# Designing a nanobody against a TetR-family repressor from Wenxinia marina

The target is a bacterial transcriptional repressor of the TetR family, from Wenxinia marina. Proteins of this family typically bind DNA and regulate genes; the sequence here may be one domain of the full protein.

Target sequence: MKDLAGAAGMSAGNFYRYFSSKDAIIEAMVAHDLTEVDGAMRVVLGAGDPRETLLAALAERIDDAACRSDGAIWAEIEAAAIRRPAVRQSLERLEATIARSITRVFARMSGLPEAEAHSRFQAHAQLLIVIVKGATVQLGRGHEDAADHAELRRLVLRTVGQLLDDVATTARKTTE

The binder is a nanobody, a single antibody domain that reaches its target mainly through three loops, CDR1, CDR2 and CDR3. Residues in both chains are numbered sequentially from the first one shown.

Starting nanobody: EVQLVESGGGLVQAGGSLRLSCVASGITIEDHYMAWYRQPPGNERDWVATIYLSATLYADSVKGRFTVSRDNAKNTLYLQMNSLEPEDTATYYCWDFQNAIWGQGTLVTVSS

A model of the two together, with the target as the first chain:
């Protein structure tokens, strides 16, 4: 089987340079995404009602997916991560950073110290990322049936709300 | 144990320049998302600039005038501020997103 450089009609040297340029693009895309998340989470953490403010921020992120021009680039990055450990590690660092920010919101919602919220609710934060990522992919494709997209959007946000409520309920139980 | 300490603020006339520093201790910032924020008097803290690995990003209000950089050997984040305007008057904060840590801030006053 030909390697990717051979299939693309490139020499191995040119392919290696191309890969380095793609890494810089990945770093820029990650930096941009983290800047958006940081801004959104600062608003959530400063809000009087962090649960509702987080839900509004996630709704906005999902709605923006249909208007974004970078969805195809993100799809290529995800596909590359399957076969390339360096790309996978970059995505894992991004997701870990976002998950930590989410557990800070969980701490604010629950009145827990941040370290405790992180240790107890890491998987809940990761599940939230999974749900939102899937929703942005599905709803960001620009499929034509607006009524079906509206119902899916509603169910996604309801499910995320239930996840946040489960965090609050679970935190109260273990305080006893 | 983990600290970010800003310095380099002060009083400067409009059109002038300042360089802010943020020295990190207890962590290595080379692969961290690091940012500068500013809080104008009586206002909310606003994002200014970000550095992550090789990428830099800037708020529209500072593009072309401010430059964020990092010296990995000194574990130090910098903000070079040129062509300062009175609207740039604020307390400037260093932020490490991974650790959720702010510095104490350094005051920049731009007089007209």
């Amino acid at each position: 089987m030909k390697d990717l450089a051979g299939a693309a009609g490139m020499s191995a040297g040119n392919f290696y340079r191309y890969f380095s340029s793609k890494d810089a693009i990945i770093e820029a895309m990650v930096a941009h995404d983290l800047t958006e998340v940081d801004g959104a989470m600062r608003v959530v953490l400063g809000a009087g009602d962090p649960r509702e403010t987080l839900l509004a921020a996630l709704a906005e992120r999902i709605d923006d997916a249909a208007c974004r021009s970078d969805g195809a680039i993100w799809a290529e990055i995800e596909a590359a991560a399957i076969r390339r450990p360096a790309v996978r590690q970059s995505l894992e660092r991004l997701e870990a950073t976002i998950a930590r920010s989410i557990t800070r919101v969980f701490a604010r919602m629950s009145g827990l110290p941040e370290a405790e919220a992180h240790s107890r609710f890491q998987a809940h934060a990761q599940l939230l990322i999974v749900i939102v990522k899937g929703a942005t992919v599905q709803l960001g494709r620009g499929h034509e049936d607006a009524a079906d997209h509206a119902e899916l959007r509603r169910l996604v946000l309801r499910t995320v709300g239930q996840l946040l409520d489960d965090v609050a309920t679970t935190a109260r139980k273990t305080t006893e | 144990e983990v600290q970010l300490v800003e310095s380099g603020g002060g009083l400067v006339q409009a059109g002038g320049s300042l360089r802010l520093s943020c020295v990190a201790s207890g962590i290595t910032i080379e692969d961290h998302y690091m940012a500068w924020y500013r809080q104008p008097p009586g206002n909310e803290r606003d994002w200014v600039a970000t550095i992550y690995l090789s990428a830099t990003l800037y708020a529209d209000s500072v593009k072309g005038r401010f430059t964020v950089s990092r010296d990995n050997a000194k574990n130090t984040l910098y903000l070079q501020m040129n062509s300062l305007e009175p609207e740039d008057t604020a307390t400037y904060y260093c932020w490490d997103f991974q650790n959720a840590i702010w510095g104490q801030g350094t005051l920049v006053t731009v007089s007209s």

All structures and outcomes below were computed, not measured, so whether any of these designs really binds is unknown.

## The site on the target

The nanobody sits against helices of the target. One stretch offers Glu27, Ala28, Val30, Ala31, His32, Leu34, Thr35 and Asp38: a mostly greasy strip with an acid near each end. Beside it lie Thr97 and Ser101, along with the basic residues Arg93, Arg100 and Arg104.

In the starting model, CDR2 covers the Glu27 end, with binder residues Tyr52, Leu53, Ser54, Ala55 and Leu57. Tyr33 of CDR1 reaches the target's Leu34, Thr35 and Asp38. CDR3 contributes Trp95, Phe97, Gln98 and Ala100, which face Asp38, Thr97 and Arg104, among others. Each trial below changed one or two binder residues in the current lead, the best design so far.

## Trial 1: Gln98Tyr and Asn99Asp

These neighboring mutations sit in CDR3. The double variant was predicted to bind the target better than the starting design, and both changes were carried forward. Gln98 had touched only the target's Thr97. Tyr98 lay against Thr97 and Arg100, and its backbone hydrogen-bonded to Arg100 and Arg104. Asn99 had no steady contact, and Asp99 only grazed Arg104. The broader reach of the tyrosine may have helped, but the trial doesn't separate the two mutations.

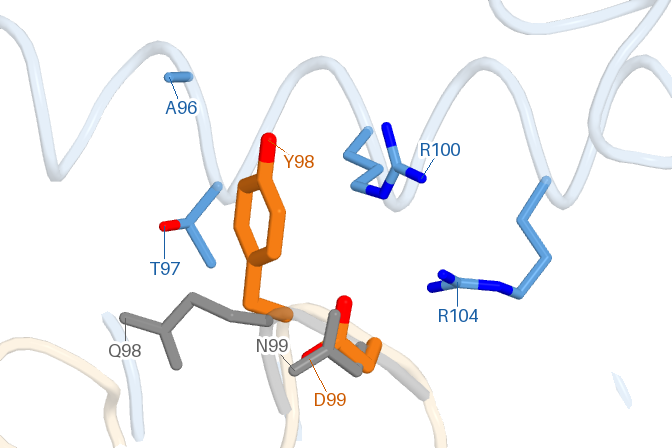
Gln98Tyr and Asn99Asp near the target's Ala96, Thr97, Arg100 and Arg104, with the old side chains in gray, the new ones in orange and the target's residues in blue. The close-ups each come from a single predicted structure, whose polar contacts are dashed; only those that persist from model to model count as bonds in the text.

## Trial 2: Tyr52Ile and Tyr98Val

This pair changed one residue in CDR2 and one in CDR3. The predicted effect was strongly unfavorable for binding, so the current lead stayed as it was. Tyr52 had rested on the target's Val30, Ala31 and Leu34, while Tyr98 had covered Thr97 and Arg100. Neither replacement could be placed reliably in the model. Both mutations swapped an aromatic side chain for a smaller aliphatic one, which probably cost contact area, though how the loss divides between them is unknown.

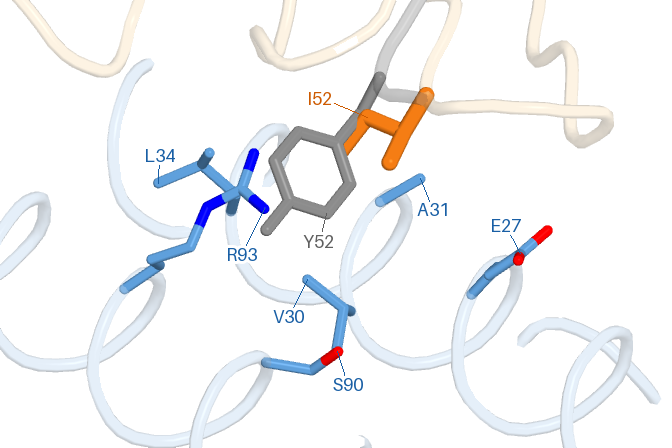
Tyr52Ile beside the target's Glu27, Val30, Ala31, Leu34, Ser90 and Arg93.

## Trial 3: Leu57Phe

Leu57, at the end of CDR2, met the target's Ala31 and His32. Predicted affinity after Leu57Phe stood far below that of the current lead, and the mutation was dropped. Phe57 kept both contacts and added one to Ala28, so the contacts don't explain the result. The larger ring may simply fit less well here, but that is only a guess.

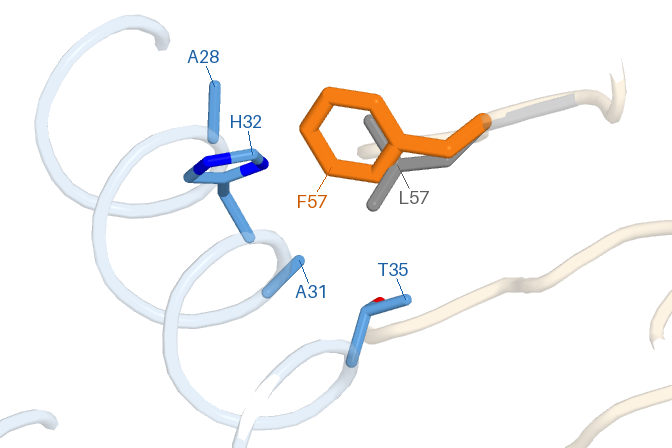
Leu57Phe beside the target's Ala28, Ala31, His32 and Thr35.

## Trial 4: Leu57Asn

The same CDR2 position was changed again, this time to a polar residue. It seems that Leu57Asn, when placed in the current lead, was highly unfavorable to predicted binding, and Leu57 was kept. The leucine's contacts with the target's Ala31 and His32 faded to slight touches on those two residues and Thr35. A polar amide is likely a poor stand-in for a greasy side chain against Ala31.

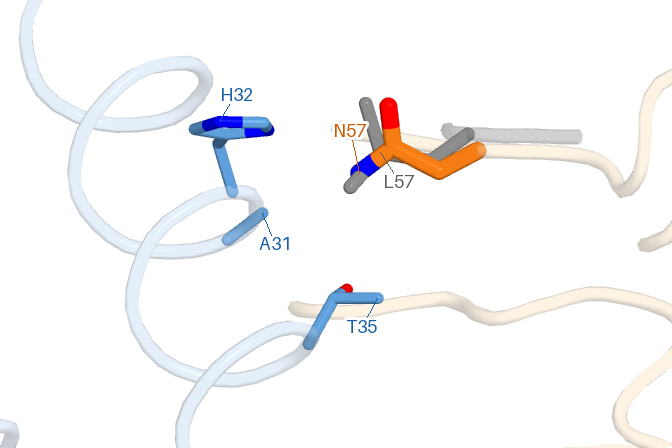
Leu57Asn beside the target's Ala31, His32 and Thr35.

## Trial 5: Tyr33Lys

Tyr33, in CDR1, lay against the target's Leu34, Thr35 and Asp38 and hydrogen-bonded to Thr35. The Tyr33Lys variant was predicted to bind the target much worse, so the current lead was unchanged. Lys33 had no dependable position in the model, and its contacts can't be read. A positive charge might look suited to Asp38, but the mutation also gave up the aromatic ring, which may have mattered more.

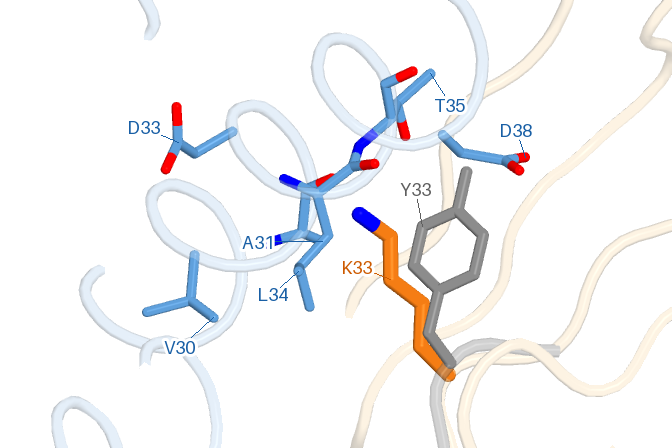
Tyr33Lys, laid onto the earlier design's pose, near the target's Val30, Ala31, Asp33, Leu34, Thr35 and Asp38.

## Trial 6: Tyr33Glu

Here the same tyrosine gave way to an acid. For Tyr33Glu the predicted effect was again strongly unfavorable for binding, and the current lead kept Tyr33. The model gave no trustworthy placement for Glu33, so nothing can be said to replace the tyrosine's contacts with the target's Leu34, Thr35 and Asp38. Glutamate lacks the aromatic ring, and it would also bring a negative charge toward the negative Asp38, a likely source of repulsion.

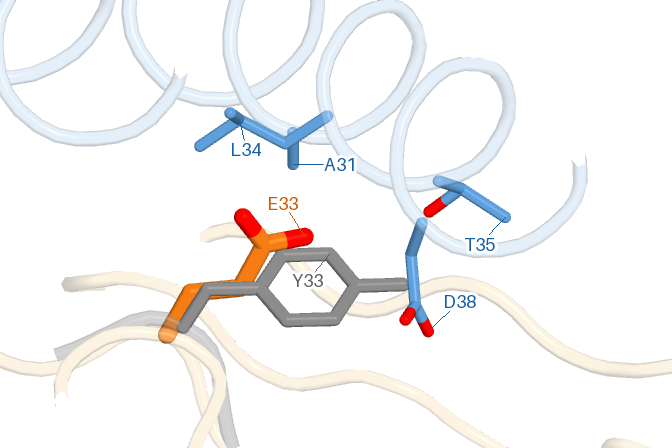
Tyr33Glu, laid onto the earlier design's pose, near the target's Ala31, Leu34, Thr35 and Asp38.

## Trial 7: Tyr98Ala

This mutation cut the CDR3 tyrosine back to a methyl group. Predicted affinity after Tyr98Ala stood below that of the current lead, a clear loss, and Tyr98 was retained. The side chain's contacts with the target's Thr97 and Arg100 disappeared, leaving a backbone hydrogen bond to Arg104. Elsewhere, Tyr52 lost Leu34, Ala55 lost Glu27 and Phe97 lost Val37. The missing bulk of the tyrosine is the likeliest reason.

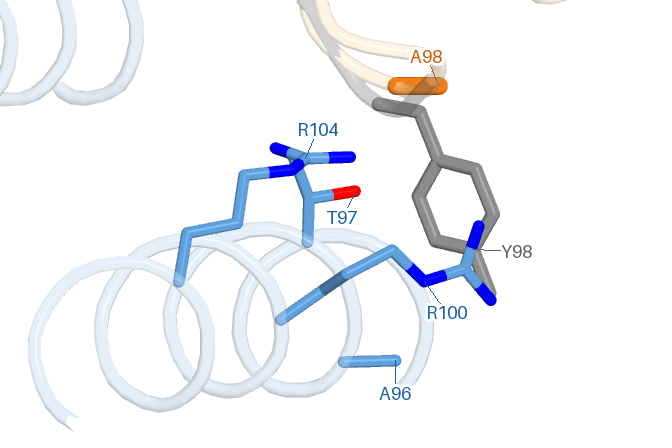
Tyr98Ala beside the target's Ala96, Thr97, Arg100 and Arg104.

## Trial 8: Ile29Leu

Ile29 belongs to CDR1 but had no steady contact with the target. It seems that Ile29Leu, when placed in the current lead, was inconsequential for predicted binding, and the mutation was not carried forward. Leu29 made no steady contact either. The binder's Thr50 gained a hydrogen bond to the target's Thr35, with no clear benefit. A swap between two similar greasy residues away from the target would be expected to change little.

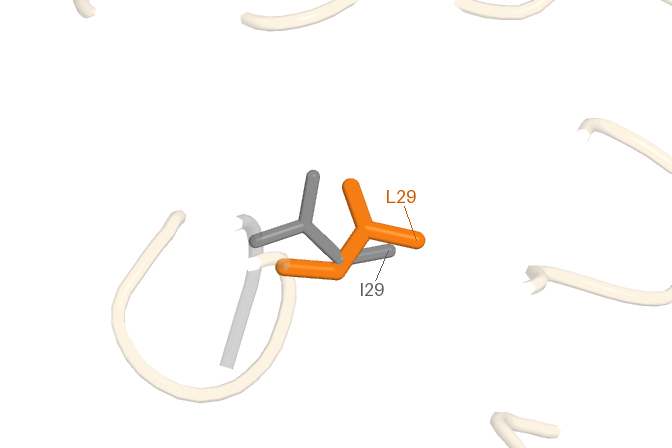
Ile29Leu, with no target residue close enough to be drawn.

## Trial 9: Tyr33Phe and Leu57Thr

This pair altered CDR1 and CDR2 together. The double variant was predicted to bind the target far worse, and the current lead held. Tyr33Phe removes only a hydroxyl, but Tyr33 had hydrogen-bonded to the target's Thr35. Leu57Thr replaces a greasy side chain that met Ala31 and His32 with a smaller, more polar one. Neither new residue was placed with confidence, and the trial can't say which mutation did more harm.

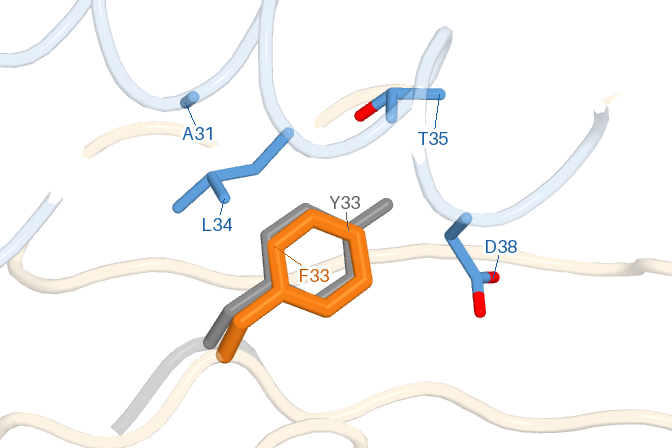
Tyr33Phe beside the target's Ala31, Leu34, Thr35 and Asp38.

## Trial 10: Ala100Thr

Ala100, in CDR3, sat against the target's Arg104. The predicted effect of Ala100Thr was strongly unfavorable for binding, so the alanine stayed. Thr100 still touched Arg104, and the binder's Thr50 gained a hydrogen bond to the target's Thr35, but the backbone hydrogen bond from Tyr98 to Arg104 was lost. The extra size of threonine may have disturbed the loop, though such modest contact changes don't fully account for so large a drop.

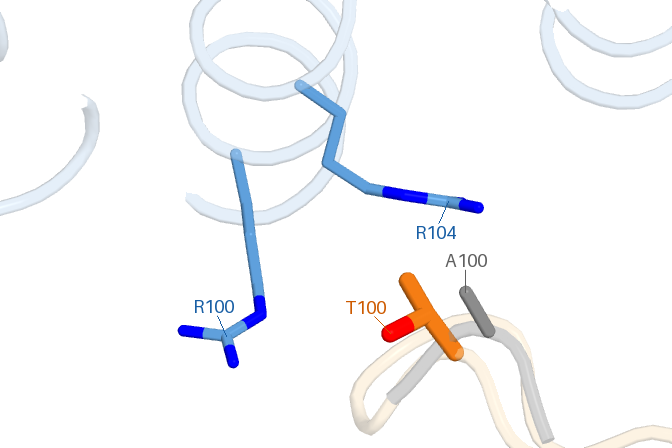
Ala100Thr beside the target's Arg100 and Arg104.

## Trial 11: Leu57Gln and Asp99Trp

One mutation fell in CDR2 and the other in CDR3. Predicted affinity for the pair stood far below that of the current lead, and neither was kept. Gln57 formed hydrogen bonds to the backbone of the target's Ala31 and to Thr35, in place of leucine's contacts with Ala31 and His32. Trp99 lay on Arg100, where Asp99 had only grazed Arg104. The binder's Trp47 lost its contact with Thr35. The new contacts evidently didn't compensate, and the blame can't be divided.

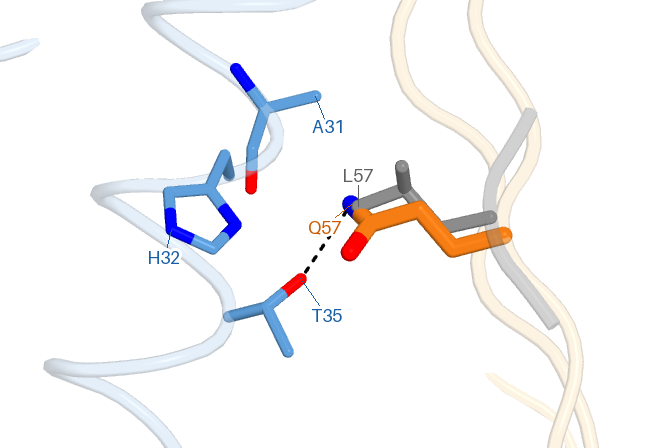
Leu57Gln beside the target's Ala31, His32 and Thr35.

## Trial 12: Ala55Lys

Ala55, in CDR2, nestled against the target's Glu27 and Ala28. It seems that Ala55Lys, when placed in the current lead, was highly unfavorable to predicted binding, and Ala55 was kept. Lysine could in principle pair with the acidic Glu27, but the model offered no reliable position for it. A long, charged side chain was probably too much where a small one had fitted.

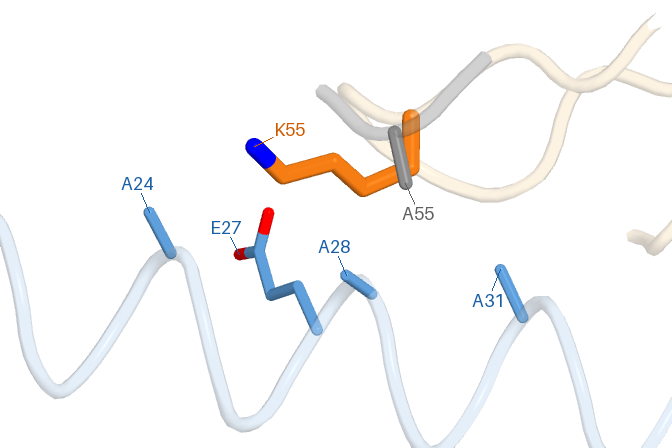
Ala55Lys near the target's Glu27, Ala28, Ala31 and Ala24.

## Trial 13: Leu53Arg and Leu57Thr

Both mutations lie in CDR2. The double variant was predicted to bind the target much worse, leaving the current lead in place. Arg53 kept leucine's contact with the target's Glu27 and added a salt bridge to it, but it also came close to Arg93, which carries the same charge. Thr57 lost leucine's contacts with Ala31 and His32 and only brushed Thr35. Repulsion from Arg93 may have contributed, but so may the change at position 57.

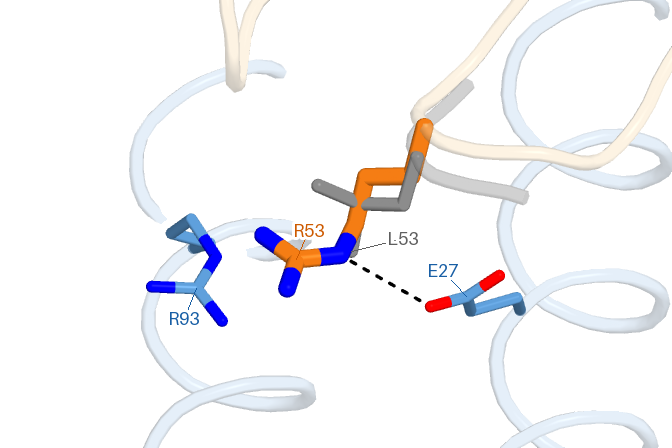
Leu53Arg between the target's Glu27 and Arg93.

## Trial 14: Phe97Glu

Phe97, in CDR3, touched the target's Leu34, Val37, Asp38, Thr97 and Ser101. For Phe97Glu the predicted effect was strongly unfavorable for binding, and the mutation was discarded. Glu97 could not be placed with any certainty. An acid in this spot trades a greasy side chain for a negative charge near the negative Asp38, which is a plausible reason for the loss.

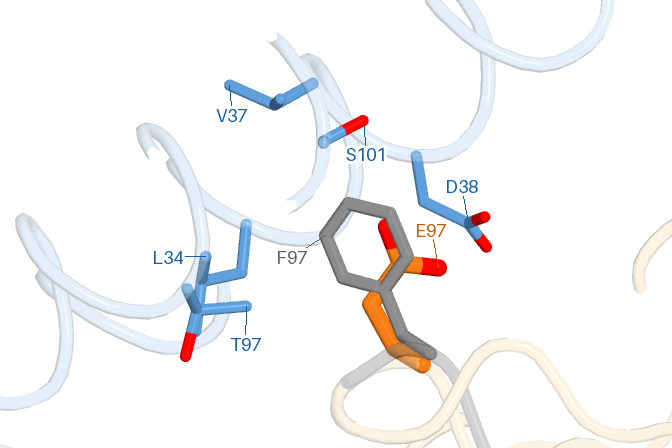
Phe97Glu, laid onto the earlier design's pose, near the target's Leu34, Val37, Asp38, Thr97 and Ser101.

## Trial 15: Tyr98Trp

This mutation exchanged one aromatic residue in CDR3 for a larger one. Predicted affinity after Tyr98Trp stood far below that of the current lead, so Tyr98 remained. Trp98 kept the contacts with the target's Thr97 and Arg100 and both backbone hydrogen bonds, and it added Ala96. The binder's Arg45 also gained a backbone hydrogen bond to Arg42, while Ala55 lost Glu27. These contacts don't explain the size of the loss; the bulk of tryptophan might.

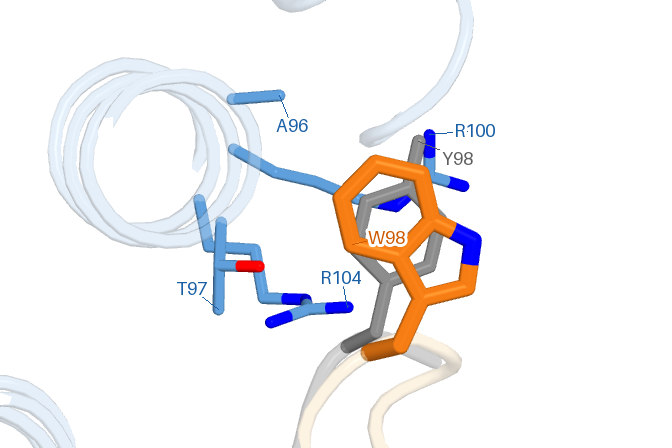
Tyr98Trp beside the target's Ala96, Thr97, Arg100 and Arg104.

## Trial 16: Phe97Leu

Here the CDR3 phenylalanine became a smaller, still greasy residue. It seems that Phe97Leu, when placed in the current lead, was favorable to predicted binding, and the mutation was carried forward. Leu97 kept its contacts with the target's Asp38 and Thr97 but gave up Leu34, Val37 and Ser101, and Tyr98 lost its backbone hydrogen bond to Arg100. The contacts therefore don't explain the gain. Leucine may fit more comfortably, but the model doesn't show that directly.

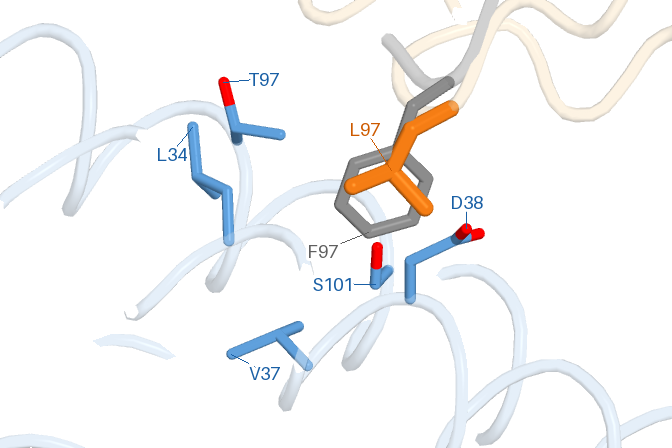
Phe97Leu beside the target's Leu34, Val37, Asp38, Thr97 and Ser101.

## Trial 17: Tyr33Trp and Tyr52Asp

This pair changed tyrosines in CDR1 and CDR2. The double variant was predicted to bind the target far worse, and the current lead was unchanged. Tyr33 had met the target's Leu34, Thr35 and Asp38, and Tyr52 had covered Val30, Ala31 and Leu34. Neither new residue had a dependable position. Aspartate puts a charge where an aromatic ring had rested on greasy residues, a likely cost, but the share due to Tyr33Trp is unknown.

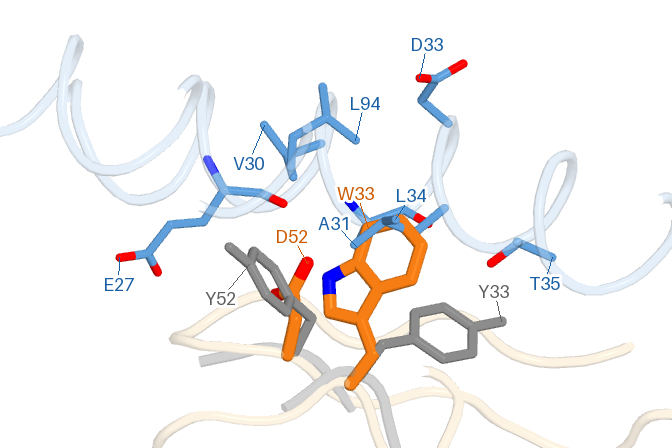
Tyr33Trp and Tyr52Asp, laid onto the earlier design's pose, near the target's Glu27, Val30, Ala31, Asp33, Leu34, Thr35 and Leu94.

## Trial 18: Leu97Phe and Tyr98Asn

This pair restored the earlier phenylalanine at position 97 and placed a polar residue beside it in CDR3. The predicted effect was plainly unfavorable for binding, so neither mutation was adopted. Phe97 regained contact with the target's Ser101 and made a backbone hydrogen bond to Arg104. Asn98 kept its own backbone hydrogen bond to Arg104 but lost the tyrosine's contacts with Thr97 and Arg100. That loss may have contributed, alongside the return to phenylalanine.

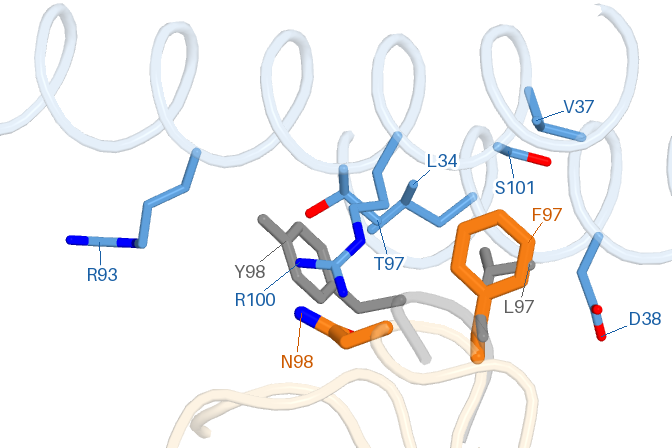
Leu97Phe and Tyr98Asn near the target's Leu34, Val37, Asp38, Arg93, Thr97, Arg100 and Ser101.

## The best design

The best design overall was the lead set in Trial 16. It differs from the starting nanobody by Phe97Leu, Gln98Tyr and Asn99Asp, and it was predicted to bind better than that starting point. Confidence in its modelled interface is moderate.

Final nanobody: EVQLVESGGGLVQAGGSLRLSCVASGITIEDHYMAWYRQPPGNERDWVATIYLSATLYADSVKGRFTVSRDNAKNTLYLQMNSLEPEDTATYYCWDLYDAIWGQGTLVTVSS

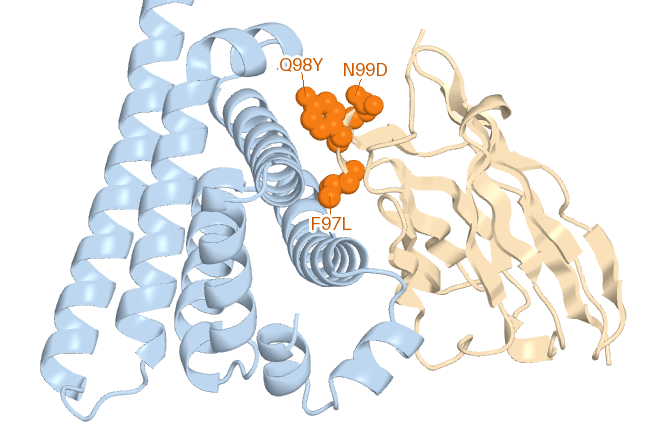
The whole final complex, with the target in pale blue, the binder in pale orange and the side chains that differ from the start as orange spheres.

## What this target wants from a binder

The predictions favor a tyrosine at binder position 33, facing the target's Leu34, Thr35 and Asp38. Lysine and glutamate each failed there alone; phenylalanine and tryptophan failed only in pairs, so their own effects remain open. Tyr52, over Val30, Ala31 and Leu34, also looks worth keeping, though it too was changed only in pairs.

At position 57, the predictions favor leucine against Ala31 and His32. Asparagine and phenylalanine were each much worse, so being greasy is not enough; size or shape seems to matter too. Small residues are favored at positions 55 and 100, where lysine and threonine, respectively, brought large predicted losses.

In CDR3, position 97 favors a medium-sized greasy side chain: leucine was preferred to phenylalanine, and glutamate did badly. Position 98 favors tyrosine beside Thr97 and Arg100, since alanine was worse and tryptophan much worse.

The main things to avoid are an acid near Asp38, extra bulk in tight spots, and the assumption that more contacts mean better binding. An added positive charge near Glu27 is no sure gain either: Ala55Lys failed alone, and Leu53Arg, which came close to Arg93, failed alongside a second mutation. Position 29, away from the target, appears to tolerate a similar greasy residue.